# Nanobody mutations against a DsrE family protein

The target is a DsrE family protein from Enterobacterales.

Target sequence: MKVVFHVSESTHCIPAFNSATNLLKARNGKYTDIHIVFTGSAISTLIADSDESPNWETLQQANVILLACENAMRANSITLDRLLMGVSSVTAGILALVEHQQEGYFYIKP

Starting nanobody, numbered sequentially along the chain: EVQLVESGGGLVQPGGSLTLSCAASGFTVSDYDTAWYRQAPGKKRELVAGISTAGRPMYMDSVKGRFTISRDNAKNSVYLQMNSLRAEDTAVYYCATNTKRRGPHGTLEEYFDLWGQGTLVTVSS

Co-folded model of the target and the binder:
Amino acid sequence: MKVVFHVSESTHCIPAFNSATNLLKARNGKYTDIHIVFTGSAISTLIADSDESPNWETLQQANVILLACENAMRANSITLDRLLMGVSSVTAGILALVEHQQEGYFYIKP
Amino acid sequence: EVQLVESGGGLVQPGGSLTLSCAASGFTVSDYDTAWYRQAPGKKRELVAGISTAGRPMYMDSVKGRFTISRDNAKNSVYLQMNSLRAEDTAVYYCATNTKRRGPHGTLEEYFDLWGQGTLVTVSS
């Protein structure tokens, strides 16, 4: 099962964390490939010292892939070195979301 | 040529301490995220600890409070200080770095694209 979450606002980060966690629990060890694409104001929650970073680190330990939109990084003046370890970047979040769906990822916007 | 070389593994008693070193050559180690992984016999390779480009450490719960990751930019090296060692820490330890910030789809292990050959740590009474 392949799922891509789109998180565009910092206020949606807790619902996104809960949804990803619940999906992993419901799958009970079955193959589950979860990616989260961060755009807009949500990009700031990926900063290494953010209040939200422990939740993102918990998901990374469960092999959830976190993807930062470079356009959102520039718009918020966030450089690569400020992000959590293990966060990958994508050139544009909307393109990454379309490409994931072309590759069979189910799109979820919490 | 770019490479990572681990050293400092060996035999140690339970409760003992050991320091692993990861020497980078051909690139500046502080420009990339670095992580320690370990693989016990018959198990999957697992993340142990990491250090970001900014120098922020991250630890898995199983080693938090016992292990300390650090980086020495002058020596172009990353270290893993392992204290209060247990039999369950017995594994081959690998140093890995991400020389690219674009990972493939998949696990965190696939995020790291450069790996050392490993150093064996044995914890036995």

All structures and outcomes here are computed predictions rather than measurements.

Step 1. H105Y+G106R+T107S alters CDR3, where His105 hydrogen-bonds to target His35 and Glu103 and lies against His100, while binder Gly106 and Thr107 only graze the surface. Computed binding goes up sharply, and this design becomes the reference for subsequent mutations. Tyr105 rests on target Ser88, and Arg106 forms a salt bridge with target Glu103. In CDR2, Ser52 meets target Met85 and Ala54 gains a backbone hydrogen bond with target Asp81, so better seating of both loops may explain the gain.

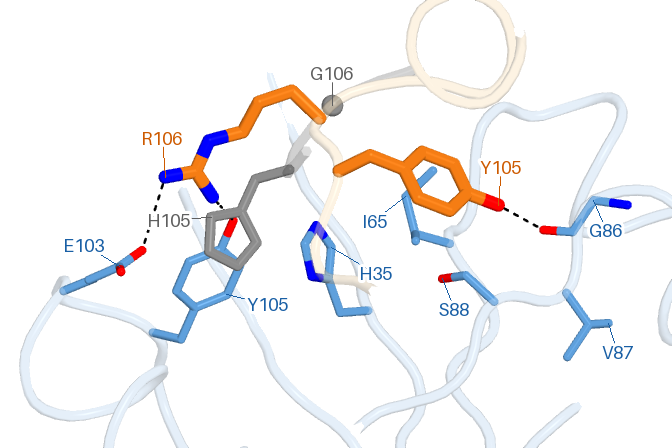
H105Y+G106R near target His35, Ser88 and Glu103, with old side chains gray, new ones orange and target residues blue. Each close-up shows one of several predicted models, with close polar atoms joined by dashes; only those that persist from model to model count as bonds in the text.

Step 2. G103R+P104S+E109D replaces a glycine backbone-bonded to target Ser89, a proline against target His100 and a glutamate with no stable partner. The variant scores below the reference. The Arg103 backbone bonds to target Ser88 instead, and Ser104 only brushes target Leu67. The flexible glycine and rigid proline may together shape a turn that fits this strand.

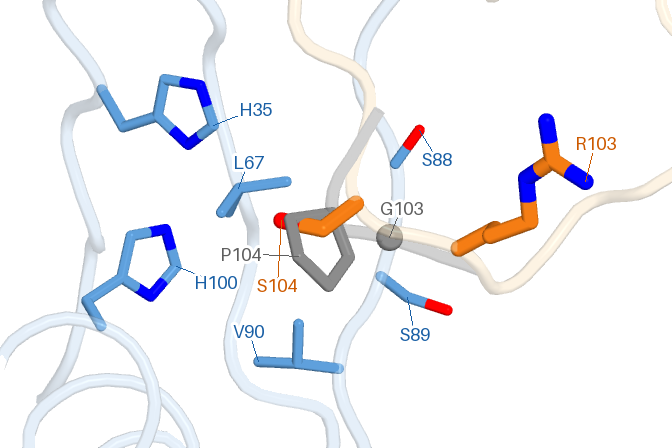
G103R+P104S near target Leu67, Ser88, Ser89 and His100.

Step 3. R101K+Y111K changes Arg101, which touches target Leu80 and hydrogen-bonds to Val87 and Ser89, and binder Tyr111, which covers target Gly86 and Ser88. Predicted affinity is much lower, and no reliable pose emerges. Lysine keeps the charge at 101 but probably cannot replace a flat ring at 111.

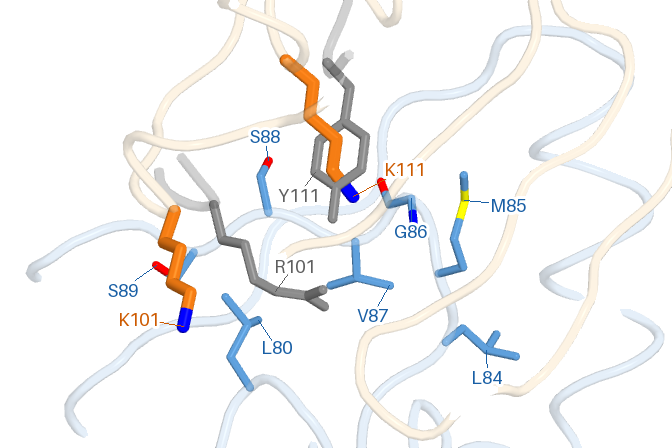
R101K+Y111K near target Leu80, Gly86, Ser88 and Ser89.

Step 4. S52R+R56L+R106M replaces the serine on target Met85, the arginine that touches target Ala48 and pairs with Asp49 and Glu57, and the arginine paired with target Glu103. Computed binding goes down steeply. In a shifted pose, Arg52 bonds to the target backbone at Leu80 and Leu83, Leu56 meets target Arg82, and Met106 makes little contact. The new contacts apparently cannot repay the lost salt bridges and the hydrogen bonds lost by binder Asp33 and Ala54.

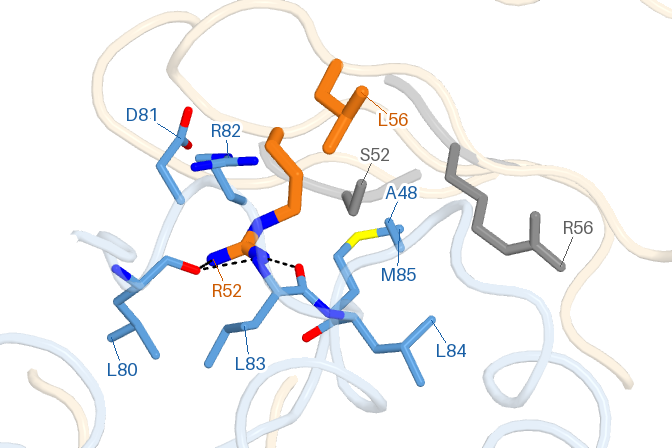
S52R+R56L near target Ala48, Leu80, Arg82 and Met85.

Step 5. T99D+Y105H changes a threonine without steady contacts and the tyrosine on target Ser88. Predicted affinity is essentially unchanged, and the reference stays. His105 touches target Ile65 and hydrogen-bonds to Ser88, but losses elsewhere, including the bond from binder Gly103 to target Ser89, may offset this.

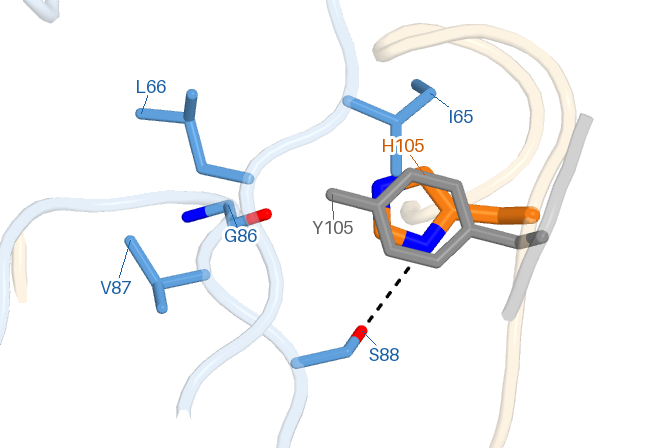
Y105H near target Ile65, Gly86 and Ser88.

Step 6. R101Y+L108A+F112Y alters CDR3 side chains that rest on target Leu80, Gly86 and Met85, respectively. The combination is predicted to impair binding severely. The nanobody cannot be placed with confidence, so contacts cannot show whether added bulk or the trimmed leucine is responsible.

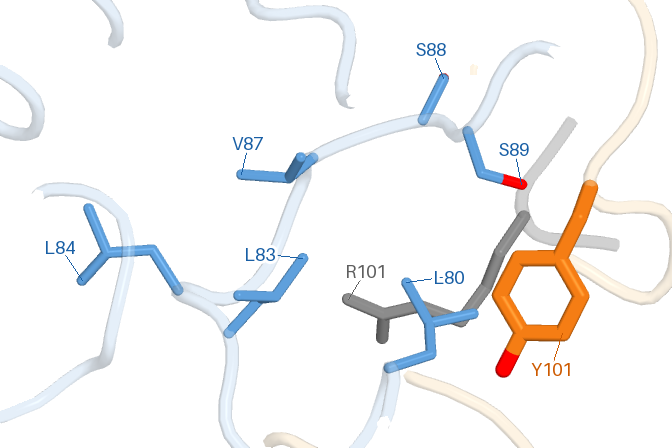
R101Y near target Leu80, Val87 and Ser89.

Step 7. T53R+A54H enlarges two CDR2 residues at target Asp81, which Thr53 touches and Ala54 binds backbone to backbone. The variant scores far below the reference. Both new residues hydrogen-bond to the Asp81 backbone, but binder Asp33 loses its bond to target Gly86, and binder Ser52 leaves target Met85. Bulk here probably displaces neighboring contacts.

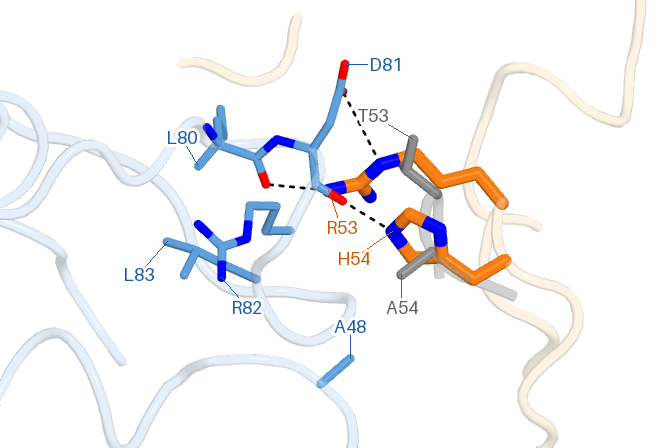
T53R+A54H near target Leu80, Asp81 and Arg82.

Step 8. P57A+Y59F+R101Q changes a proline grazing target Glu57, a tyrosine whose backbone bonds to target Gln61, and the arginine on target Leu80, Val87 and Ser89. Computed binding holds about level, and the mutations are not kept. Phe59 retains the backbone bond, while Gln101 still touches target Leu80 and bonds to Ser89. Neither the hydroxyl at 59 nor the charge at 101 appears essential.

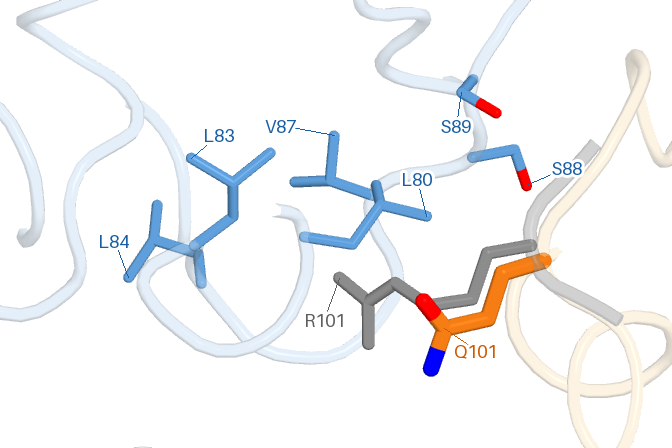
R101Q near target Leu80, Val87 and Ser89.

Step 9. R101V+Y111G shortens the side chain on target Leu80 and removes the ring over target Gly86 and Ser88. Predicted affinity is far lower, with no dependable pose. Losing the ring is a plausible cause, although branched valine could also distort the loop.

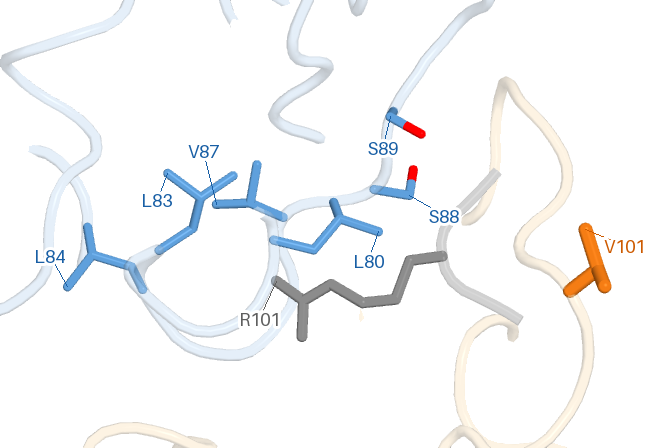
R101V laid onto the earlier design's pose, near target Leu80, Val87 and Ser89.

Step 10. T34R+R102W replaces a CDR1 threonine at the edge of target Met85 and a CDR3 arginine paired with target Glu70. The design scores about even with the reference, which is retained. Arg34 only skims target Met85, as Trp102 does target Ser88 and Ser89, suggesting that the salt bridge contributes little.

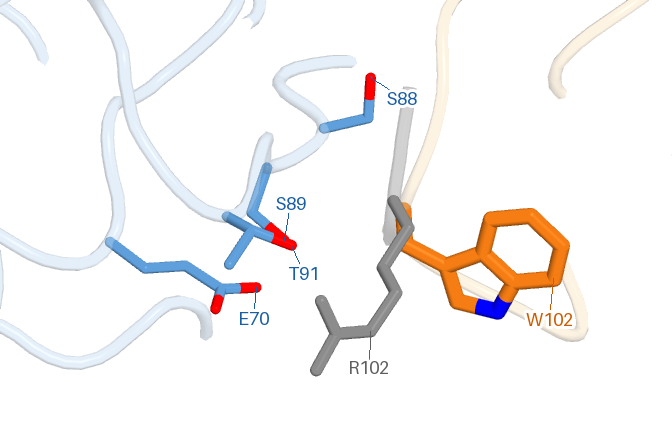
R102W near target Glu70, Ser88 and Ser89.

Step 11. R102S+R106Q removes the charges paired with target Glu70 and Glu103. Computed binding hardly moves, and the reference stands. Both new residues make only glancing contacts. The two salt bridges seem dispensable, perhaps because water competes well for these charges.

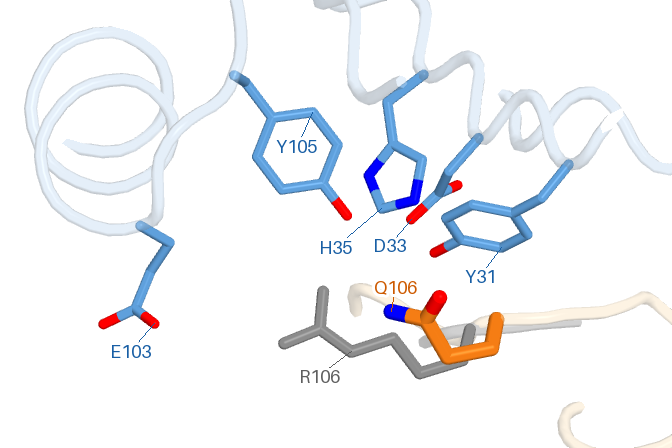
R106Q near target Asp33, His35, Glu103 and Tyr105.

Step 12. A54E+R101M+Y105S changes residues that contact target Asp81, Leu80 and Ser88, respectively. Together they are predicted to impair binding greatly, leaving the pose uncertain. Glutamate might be repelled by target Asp81, but its effect cannot be separated from the two CDR3 mutations.

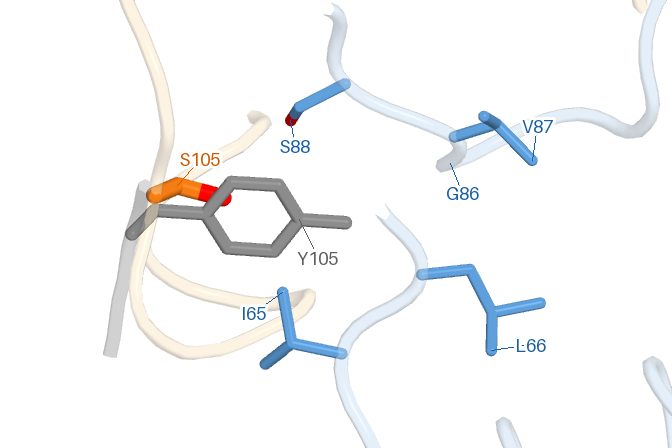
Y105S near target Ile65, Gly86 and Ser88.

Step 13. Y105S+S107R+Y111L replaces both tyrosines on target Ser88, along with a serine grazing target Asn63 and Ile65. Computed binding goes down heavily. Ser105 just reaches target Val90, Arg107 finds no steady partner, and Leu111 lies on target Ile65 instead of Gly86. CDR2 also loses contacts with target Asp81, suggesting that the rings help seat the whole nanobody.

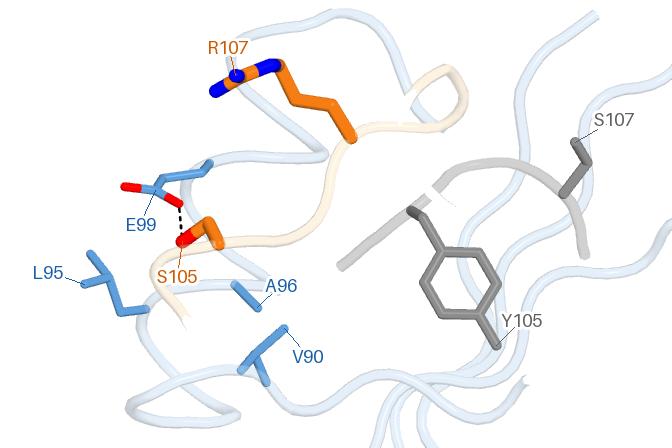
Y105S+S107R near target Val90, Leu95 and Glu99, with the old binder laid onto the new pose.

Step 14. S52W+Y111N swaps the small residue against target Met85 and the ring over target Gly86 and Ser88. The result scores far below the reference and has no trustworthy pose. Crowding at 52, loss of aromatic packing at 111, or both could account for it.

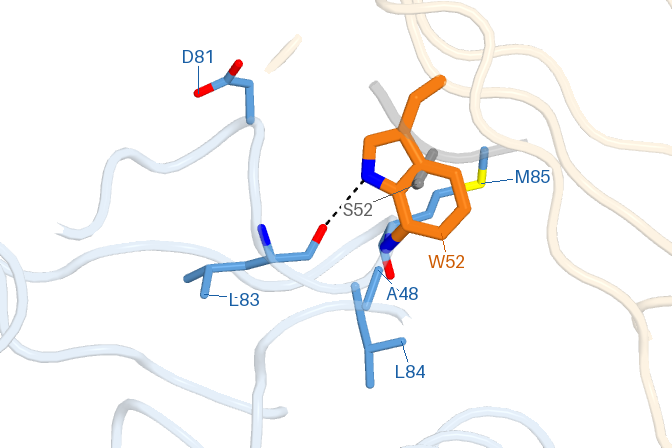
S52W near target Ala48, Asp81 and Met85.

Step 15. G103L+S107M+F112V changes the glycine bonded to target Ser89, the serine near target Asn63 and Ile65, and the phenylalanine on target Met85. Predicted affinity is much lower, and the complex is not reliably modelled. Leucine may strain the turn, while valine may be too short to cover the methionine.

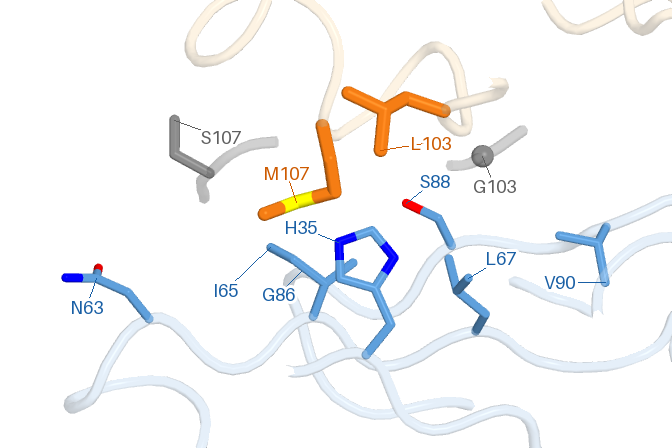
G103L+S107M near target Asn63, Ile65, Leu67 and Ser88.

Step 16. Y32R+Y105H replaces a CDR1 tyrosine without stable contacts and the CDR3 tyrosine on target Ser88. The pair is predicted to improve binding, and both mutations enter the new reference. His105 lies against target Ile65 and hydrogen-bonds to Ser88 and the Gly86 backbone, while binder Ala54 gains contact with target Arg82. Y105H made no net difference alongside T99D, so its partner mutation seems to matter, though Arg32 has no steady contact to explain why.

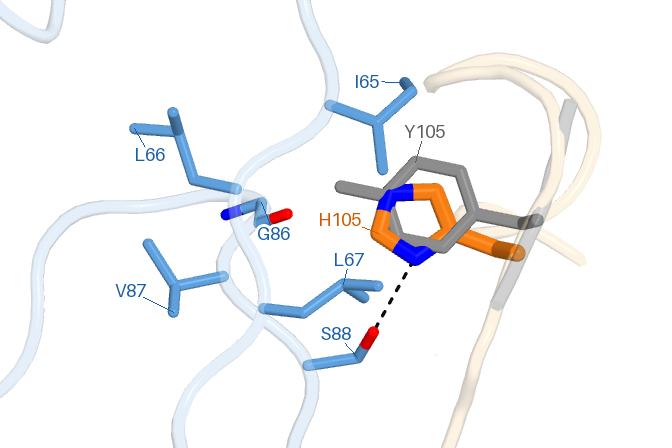
Y105H near target Ile65, Gly86 and Ser88.

Step 17. D33I+Y59H+P104F alters the aspartate that touches target Met85 and bonds to the Gly86 backbone, the tyrosine bonded to target Gln61, and the proline on target Leu67 and His100. Computed binding goes down sharply from the new reference, without a convincing pose. Isoleucine cannot supply the aspartate's hydrogen bond, and losing proline may loosen CDR3.

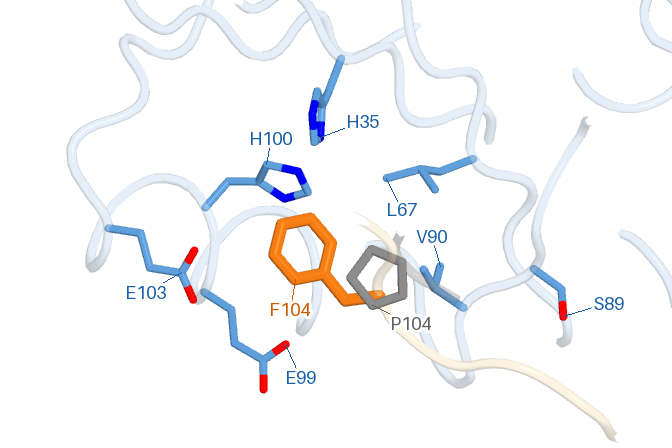
P104F near target His35, Leu67 and His100.

Step 18. D33W+R56H replaces that same aspartate and the arginine that bonds to target Ala48 and pairs with Glu57. The variant scores far below the reference. Trp33 spreads over target Leu83, Leu84 and Met85 without the Gly86 bond, His56 merely touches target Ala48, and binder Ala54 loses its bond to target Asp81. Extra hydrophobic contact seems a poor substitute for these polar links.

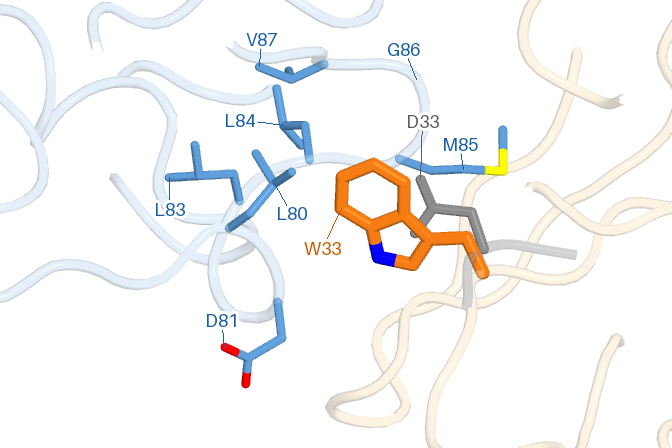
D33W near target Leu83, Leu84, Met85 and Gly86.

Step 19. H105S+L108F changes the histidine engaging target Ile65, Gly86 and Ser88, and the leucine on target Gly86. Predicted affinity is far lower. Ser105 offers only a backbone bond to target Ser88, and Phe108 lies on target Gln60 and Ile65. Both positions leave Gly86, which may explain the loss.

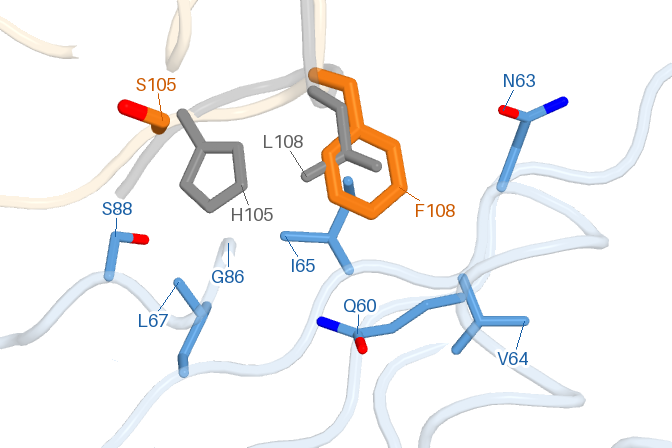
H105S+L108F near target Gln60, Ile65, Gly86 and Ser88.

The best design overall comes from step 16 and scores far above the start. It carries Y32R+G106R+T107S, with position 105 back to histidine. None of the three mutations is tested alone or makes a firm contact in the confidently modelled final interface, so their benefit may be indirect.

Final sequence: EVQLVESGGGLVQPGGSLTLSCAASGFTVSDRDTAWYRQAPGKKRELVAGISTAGRPMYMDSVKGRFTISRDNAKNSVYLQMNSLRAEDTAVYYCATNTKRRGPHRSLEEYFDLWGQGTLVTVSS

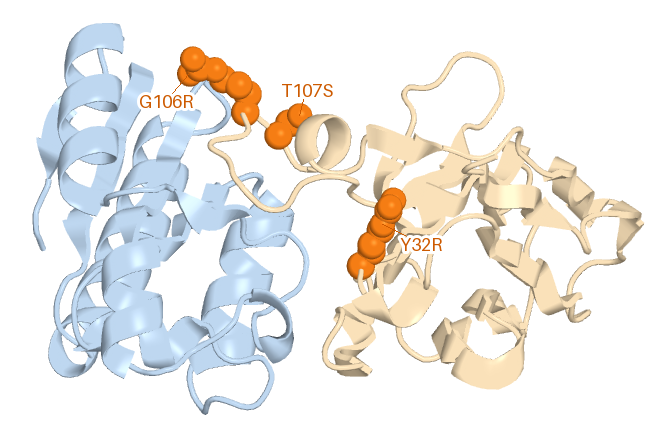
The final complex, with the target pale blue, the binder pale orange and side chains that differ from the start as orange spheres.

The predictions favor a binder that fits closely along the target from Leu80 to Ser89, covering Met85 and hydrogen-bonding to the nearby backbone. On the binder, this means aspartate at 33, aromatic rings at 111 and 112, leucine at 108, and histidine or tyrosine at 105, following the Gly103 and Pro104 turn. In CDR2, they favor small residues at 52 to 54 beside target Asp81 and Met85, and arginine at 56 facing target Ala48 and Glu57. These preferences are all inferred from combined mutations.

Positive charge appears optional at binder positions 102 and 106, and at 101 when glutamine takes over. The predictions argue against enlarging residues 52 to 54, putting serine at 105, or replacing Asp33, Arg56, Tyr111 or Phe112, since every variant that does so has much lower computed binding.